The starting design is an antibody Fv, a heavy and a light variable domain, modelled against a ribbon-helix-helix antitoxin protein from Lentilactobacillus.

Target: MLLQETKDYIKDVLLPDRMNGYNSANDIAVEVLDDIEFFGEGDELSRPTRLARNIAANRKEFTDYVVKAFQDVEADNGSD

Starting design: VH: QVQLQQPGAELVKPGASVKLSCKASGYDFERYYMHWVKQRPGHGLEWIGEIRAKYNRINYNEKIQKKATLTADKSSSTAFMQLSSLTSEDSAVYYCARKGIGSGMDVWGAGTTVTVSS VL: DILLTQSPAILSVSPGERVSFSCRASQSVRKVLHWYQQRTNGSPRLLIKYVSESVSGIPSRFSGSGSGTDFTLSINSVESEDIANYYCQQYYRGKSTFGSGTKLEIK

Modelled complex:
């Protein structure tokens, strides 16, 4: 099950970082999942490693949440 | 260990084109976005665009239309930026910088100084 | 386009003082805002990512705060090596802009 901290990070960081008007929610989910084993410390993606593990263990829920959160982030930007 | 190598200087004539290189080492080139940033003397930083070699995904600053073309060669771990129809406004330092998921631009090249002289 | 306005253009302080750099966005960038240091003749260096997240190898005297449109970089005790230009950068929705920059001078 996705942690609330992970959901917040998706909505506040991962989605806004990739919503460029050309990427669909599915495009973003695929990109993140392809990179997830390297999402963390070292010469690859930076922290937090716990969030990467939570996503990797819940790939289907992550993809479903990205689609939902994509809509939420679009609505927030439109209302502000 | 993680490095982005850029040539130090390029002298070019107005109206010509130049292709700038950024050679990555010490990490998996495909897993990071490569960004390009312009800095004219006495000015701040101006974002040019980004490329992700893994997906051949390119995104440009729309205010800088048709000036720059970004490409990447996975086999040599090298990103390229071609600047066309050069004018004196294009004289600047051009940086490459890598960015990944969950990161800012954490590694920068030393920059290539492009001088467009009449 | 999202404009980032940094003020003031020049900060002049004594060693050991606390300083704050302001960055204001023309519209919300949520948390997709980063801070960079650029010393004379050097490349930019990432100091703080996503408003307030620490970066490996950066002294703990650097911190960041803010949300939405109003962001602050702070140095709690300025050192002589901190003489540089400081830039904020947003990357909200994959389109990046940099702030105008603030020059830190130490006297």
């Amino acid at each position: 099950m996705l942690l609330q901290e992970t959901k917040d990070y998706i909505k506040d960081v991962l989605l806004p970082d990739r919503m460029n008007g050309y990427n669909s929610a599915n495009d973003i989910a695929v990109e993140v999942l392809d990179d997830i084993e390297f999402f963390g410390e070292g010469d690859e993606l930076s922290r937090p490693t716990r969030l990467a593990r939570n996503i990797a263990a819940n790939r289907k829920e992550f993809t479903d949440y990205v689609v939902k959160a994509f809509q939420d982030v679009e609505a927030d930007n439109g209302s502000d | 260990q993680v490095q982005l190598q850029q040539p130090g200087a390029e002298l070019v004539k107005p109206g010509a084109s130049v292709k700038l290189s950024c050679k990555a080492s010490g990490y998996d080139f495909e897993r990071y976005y490569m960004h390009w940033v312009k800095q004219r003397p006495g000015h701040g930083l101006e974002w040019i665009g980004e490329i992700r070699a893994k997906y051949n995904r390119i995104n440009y600053n729309e205010k800088i239309q048709k000036k720059a073309t970004l490409t990447a060669d996975k086999s040599s771990s090298t990103a390229f930026m071609q600047l066309s129809s050069l004018t004196s406004e294009d004289s600047a330092v051009y940086y490459c910088a890598r960015k990944g998921i969950g990161s800012g631009m954490d590694v920068w090249g030393a920059g290539t100084t492009v001088t467009v002289s009449s | 386009d999202i404009l980032l306005t940094q003020s003031p253009a020049i900060l002049s302080v004594s060693p050991g003082e606390r300083v704050s750099f302001s960055c204001r966005a023309s519209q919300s960038v949520r948390k997709v805002l980063h801070w960079y240091q650029q010393r004379t003749n050097g490349s930019p260096r990432l100091l703080i990512k996503y408003v307030s997240e620490s970066v490996s190898g950066i002294p703990s005297r650097f911190s960041g705060s803010g949300s939405g449109t109003d962001f602050t970089l702070s140095i709690n005790s300025v050192e002589s090596e901190d003489i540089a230009n400081y830039y904020c950068q947003q990357y909200y929705r994959g389109k990046s802009t940099f702030g105008s920059g603030t020059k830190l001078e130490i006297k």

Numbering runs sequentially along each chain, rather than by an antibody scheme. Heavy Arg52, Lys54 and Arg57 meet the target's acidic Glu31 and Asp35, while heavy Arg31 and Ile101 rest against target Phe38 and Phe39, respectively. The light loops surround target Pro16, with light Arg30 pairing with target Asp12 and Asp76.

All structures and binding effects here are computed predictions, not measurements. Each step edits the template, the best design so far.

## Step 1: Arginine and tyrosine

What follows from heavy Arg57Ile/light Tyr92Phe?

Result: The design ranks about the same, and the template stays. Heavy Ile57 gives up a salt bridge to target Glu31, while light Phe92 keeps target Pro16 and adds Val73 and Asn77. The pose shifts, and losses and gains may cancel.

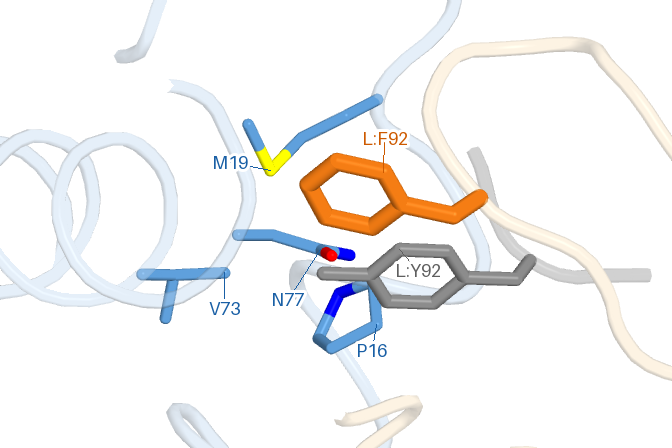
Light Tyr92Phe near target Pro16, Val73 and Asn77, with the old side chain gray, the new orange and the target blue. Only one of the repeated predictions is pictured each time, with dashes for its possible hydrogen bonds; only those that persist from model to model count as bonds in the text.

## Step 2: Adding a lysine

How does heavy Tyr32Lys/Asn59Ser fare?

Result: The calculation has no clear preference, so neither edit is kept. Lys32 trades contact with target Glu44 for a salt bridge to Glu41, and Ser59 loses a marginal contact. In the shifted pose, heavy Tyr33 loses its hydrogen bond to target Glu31, perhaps offsetting the new charge pair.

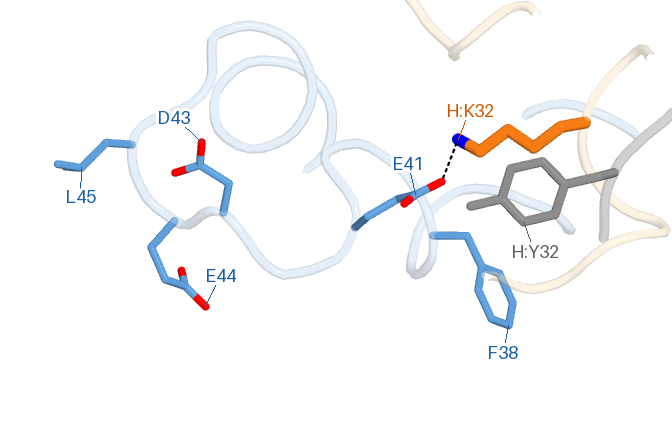
Heavy Tyr32Lys near target Glu41 and Glu44.

## Step 3: A ring in CDR-H1

Does heavy Arg31Tyr make a difference?

Result: The ranking is essentially unchanged, as is the template. Tyrosine lies against target Phe38 just as arginine did, suggesting that this contact needs no positive charge.

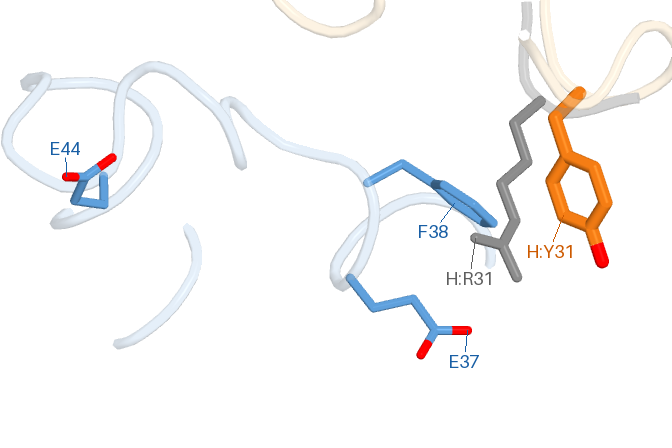
Heavy Arg31Tyr beside target Phe38.

## Step 4: Two tyrosines

What about heavy Tyr27His/Tyr55Phe?

Result: It ranks level with the template and is set aside. Neither residue at heavy 27 engages the target steadily. Phe55 touches target Glu31 and Asp34 but lacks the hydroxyl that bonded to Asp34, so that bond appears dispensable.

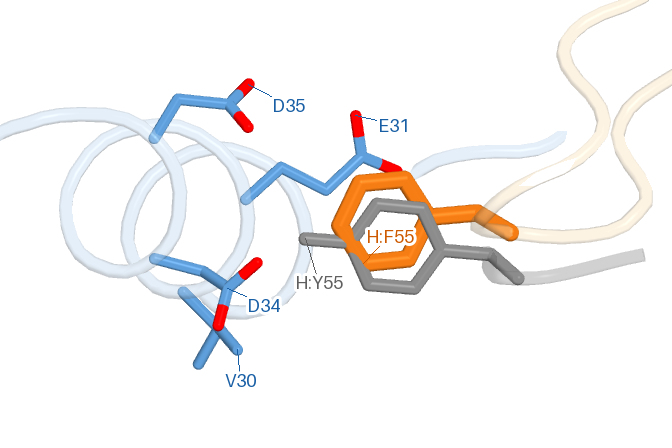
Heavy Tyr55Phe near target Glu31 and Asp34.

## Step 5: An indole and an acid

Where does heavy Arg31Trp/Tyr55Glu land?

Result: It ranks better and becomes the template. Trp31 spans target Phe38 and Phe39, where arginine and tyrosine reached only Phe38. As the pose shifts, heavy Asp28 and Tyr32 also join this aromatic patch.

Glu55, however, sits near the like-charged target Glu31, and heavy Arg52 and Arg57 each lose a salt bridge. Broader aromatic packing plausibly outweighs these costs, though neither edit is tested alone.

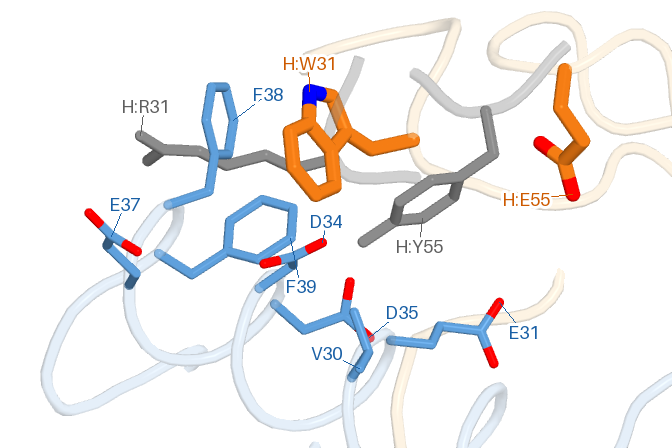
Heavy Arg31Trp/Tyr55Glu near target Glu31, Phe38 and Phe39.

## Step 6: A branch in CDR-L1

What does light Ser28Ile do?

Result: It is disfavored by the calculation and dropped. Both side chains only graze target Asn77. Light Tyr50 loses contact with target Asp17, but the contacts offer no clear explanation.

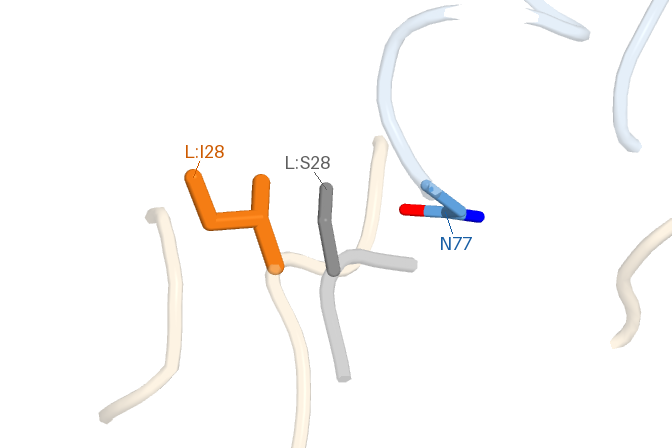
Light Ser28Ile beside target Asn77.

## Step 7: Arginine in CDR-H3

How does heavy Ser103Arg suit this acidic target?

Result: It ranks far worse and is discarded. Serine makes no steady target contact, and with arginine the complex cannot be modelled reliably. The loop may lack room for so long a side chain.

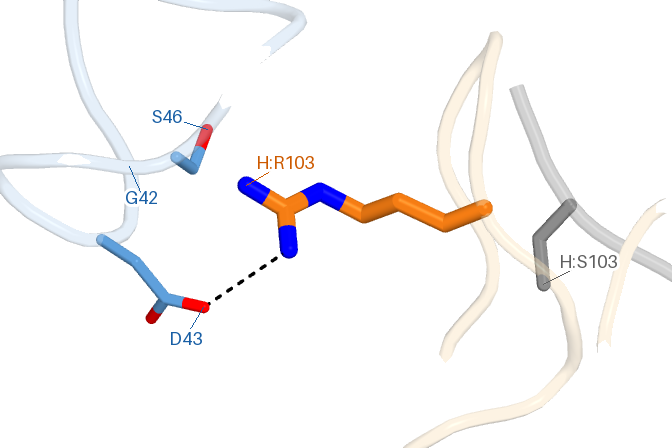
Heavy Ser103Arg with target Gly42, Asp43 and Ser46.

## Step 8: Both third loops

What comes of heavy Ile101Leu/light Tyr91Gly?

Result: The pair is predicted to improve binding and is carried forward. Heavy Leu101 retains target Phe39, adds Leu45 and hydrogen-bonds through its backbone to Ser46. Light Gly91 largely gives up target Asp17, which light Val32 now touches. Leucine's branching may fit better, or removing the tyrosine may let the loops settle; the two effects cannot be separated.

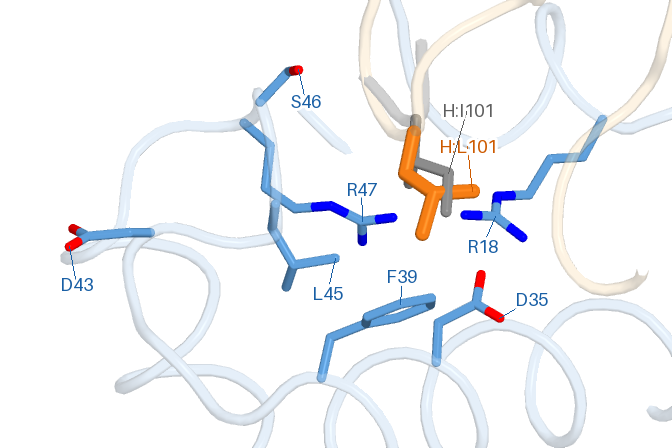
Heavy Ile101Leu near target Phe39, Leu45 and Ser46.

## Step 9: Methionine and asparagine

How does heavy Leu101Met/light Arg93Asn compare?

Result: It is strongly disfavored, and the template stands. Heavy Met101 still touches target Phe39 and Leu45 but loses the bonds to Ser46. Light Asn93 keeps the backbone bond to target Pro16 but loses the bond to Val73, while light Tyr92 loses its bond to target Asp76. Either edit could be responsible.

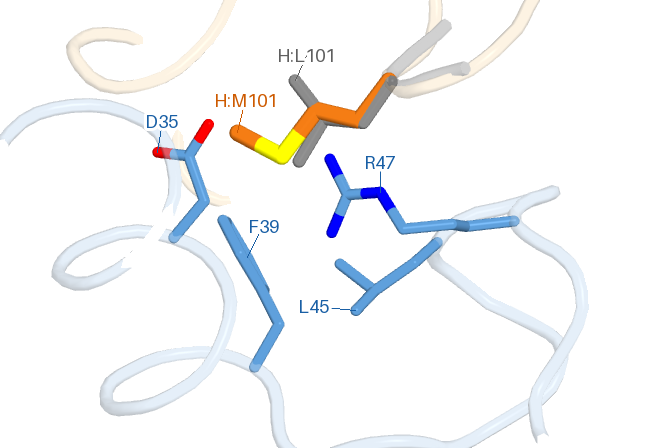
Heavy Leu101Met near target Asp35, Phe39 and Leu45.

## Step 10: Two light arginines

What happens with light Arg30Glu/Arg93Ser?

Result: The edits are predicted to impair binding severely and are not kept. No dependable pose emerges. In the template, Arg30 pairs with target Asp12 and Asp76, which would probably repel glutamate. Serine would also be short for Arg93's reach to target Met19 and Val73.

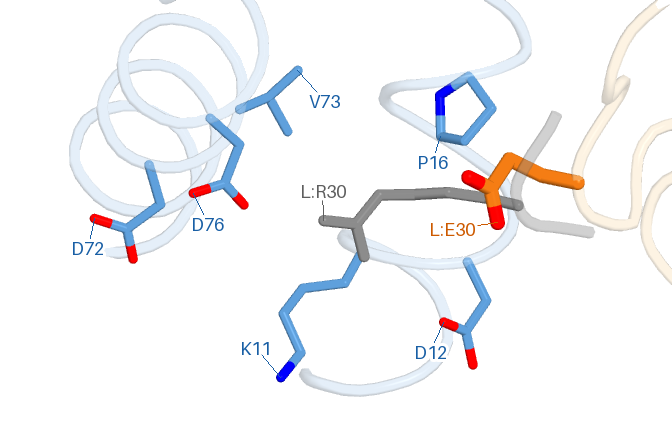
Light Arg30Glu near target Asp12, Pro16 and Asp76.

## Step 11: A ring in CDR-H2

Can heavy Arg52Tyr take the template's place?

Result: No, it ranks far worse. Arginine forms salt bridges with target Glu31 and Asp35, whereas tyrosine merely rests against Glu31. Heavy Trp31 and Tyr32 also lose target Phe39. This single edit suggests that the positive charge helps seat the neighboring aromatic contacts.

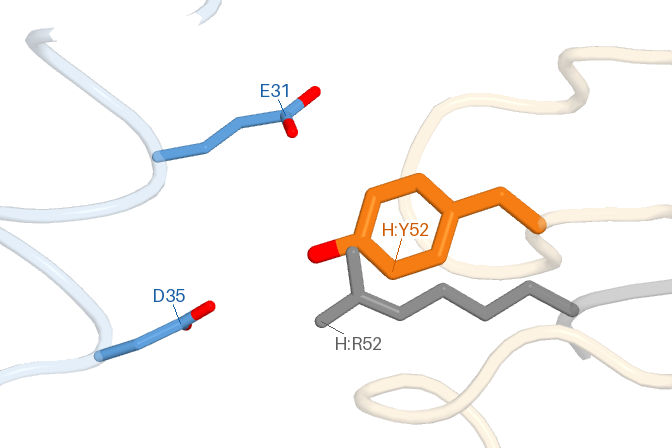
Heavy Arg52Tyr beside target Glu31 and Asp35.

## Step 12: Two acids

How does the design respond to heavy Asp106Gln/light Glu53Met?

Result: The calculation strongly disfavors it, so both acids stay. Heavy Asp106 has no steady target contact and light Glu53 only brushes target Tyr9, yet the variant has no reliable placement. The contacts do not explain this, though the acids might support loop shape.

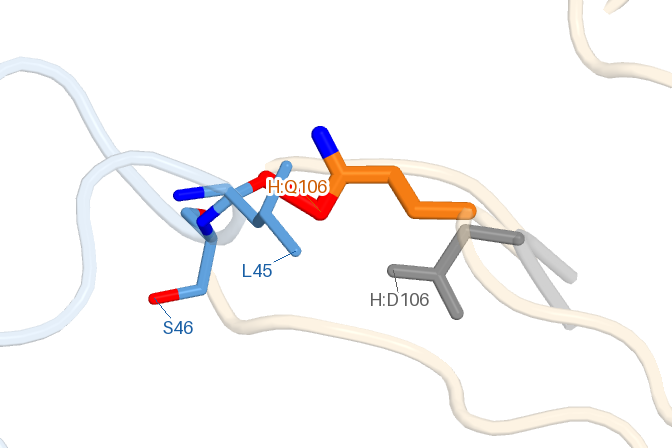
Heavy Asp106Gln with target Leu45 and Ser46.

## Step 13: Neighbors in CDR-L3

What is the effect of light Arg93Lys/Gly94Val?

Result: It ranks much worse and is left behind, with its binding pose uncertain. In the template, these residues form backbone hydrogen bonds to target Pro16 and Met19. Valine may not tolerate glycine's backbone geometry, and lysine keeps arginine's charge without its full hydrogen-bonding pattern.

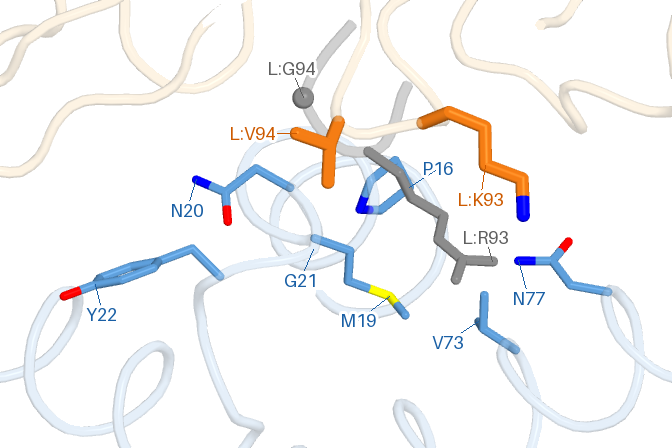
Light Arg93Lys/Gly94Val near target Pro16, Met19 and Val73.

## Step 14: A ring for a glycine

How does heavy Gly102Phe turn out?

Result: It is favored by the calculation and becomes the template. Glycine scarcely meets the target, whereas phenylalanine nestles against target Leu14, Leu45 and Pro48. Heavy Tyr32 and Arg98 gain polar bonds to target Glu44, although heavy Arg52 loses target Asp35. Filling a hydrophobic hollow is the likely reason for the gain.

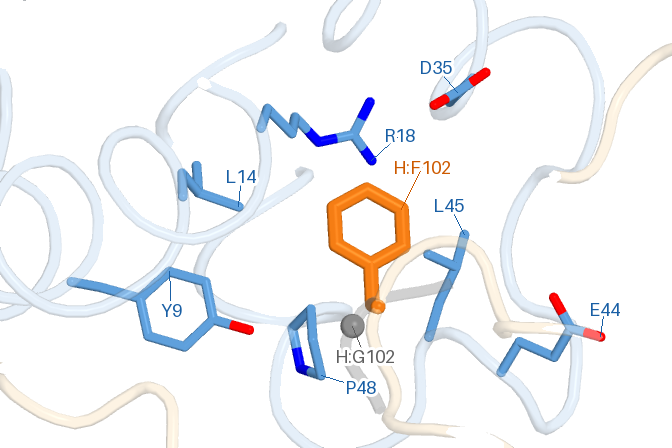
Heavy Gly102Phe among target Leu14, Leu45 and Pro48.

## Step 15: Branched side chains

What does heavy Tyr32Val/Phe102Ile bring?

Result: It is predicted to impair binding greatly and is not adopted. Val32 loses target Phe39 and Glu44, and heavy Arg98's salt bridge disappears. Ile102 touches target Tyr9 and Leu14 but misses Leu45 and Pro48. Both replacements seem too short, though their costs are not separated.

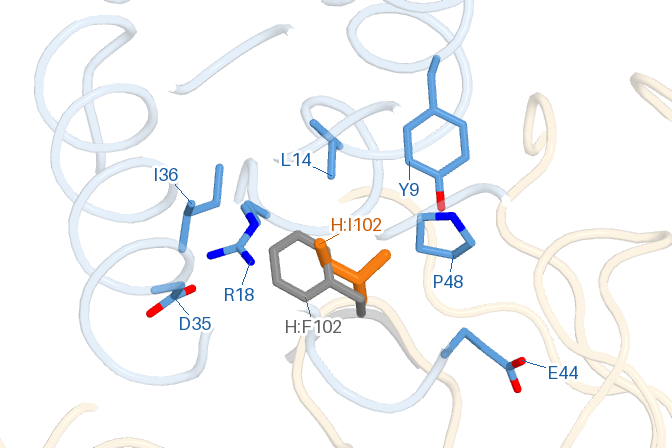
Heavy Phe102Ile near target Tyr9, Leu14 and Pro48.

## What the predictions favor

The best design comes from step 14 and ranks far better than the start, with a confidently predicted interface. It carries heavy Arg31Trp/Tyr55Glu/Ile101Leu/Gly102Phe and light Tyr91Gly.

Final design: VH: QVQLQQPGAELVKPGASVKLSCKASGYDFEWYYMHWVKQRPGHGLEWIGEIRAKENRINYNEKIQKKATLTADKSSSTAFMQLSSLTSEDSAVYYCARKGLFSGMDVWGAGTTVTVSS VL: DILLTQSPAILSVSPGERVSFSCRASQSVRKVLHWYQQRTNGSPRLLIKYVSESVSGIPSRFSGSGSGTDFTLSINSVESEDIANYYCQQGYRGKSTFGSGTKLEIK

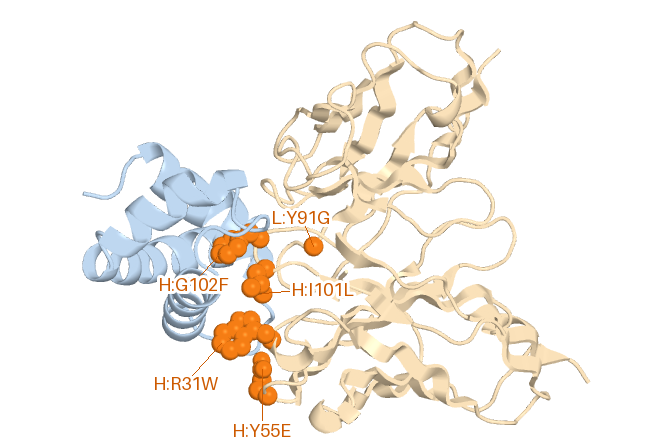
The final complex, target pale blue and binder pale orange, with changed side chains as orange spheres.

The predictions favor large nonpolar side chains over the target's hydrophobic patches. Heavy Trp31, Tyr32 and Leu101 cover the Phe38 and Phe39 region, and heavy Phe102 meets target Leu14, Leu45 and Pro48. Among the retained edits, only Gly102Phe shows its benefit alone.

They also favor positive charges facing particular target acids: heavy Arg52 at Glu31, heavy Arg98 at Glu44, heavy Lys99 at Asp17, and light Arg30 at Asp12 and Asp76. Light Arg93 and Gly94 supply backbone bonds to target Pro16 and Met19, and every variant altering Arg93 ranks far worse, though always alongside another edit.

The calculation argues against replacing heavy Arg52 with tyrosine, shrinking heavy 32 and 102 together, or removing both light arginines at 30 and 93. It also cautions against treating residues with little target contact as free to change, as variants at light Ser28 and heavy Ser103 show.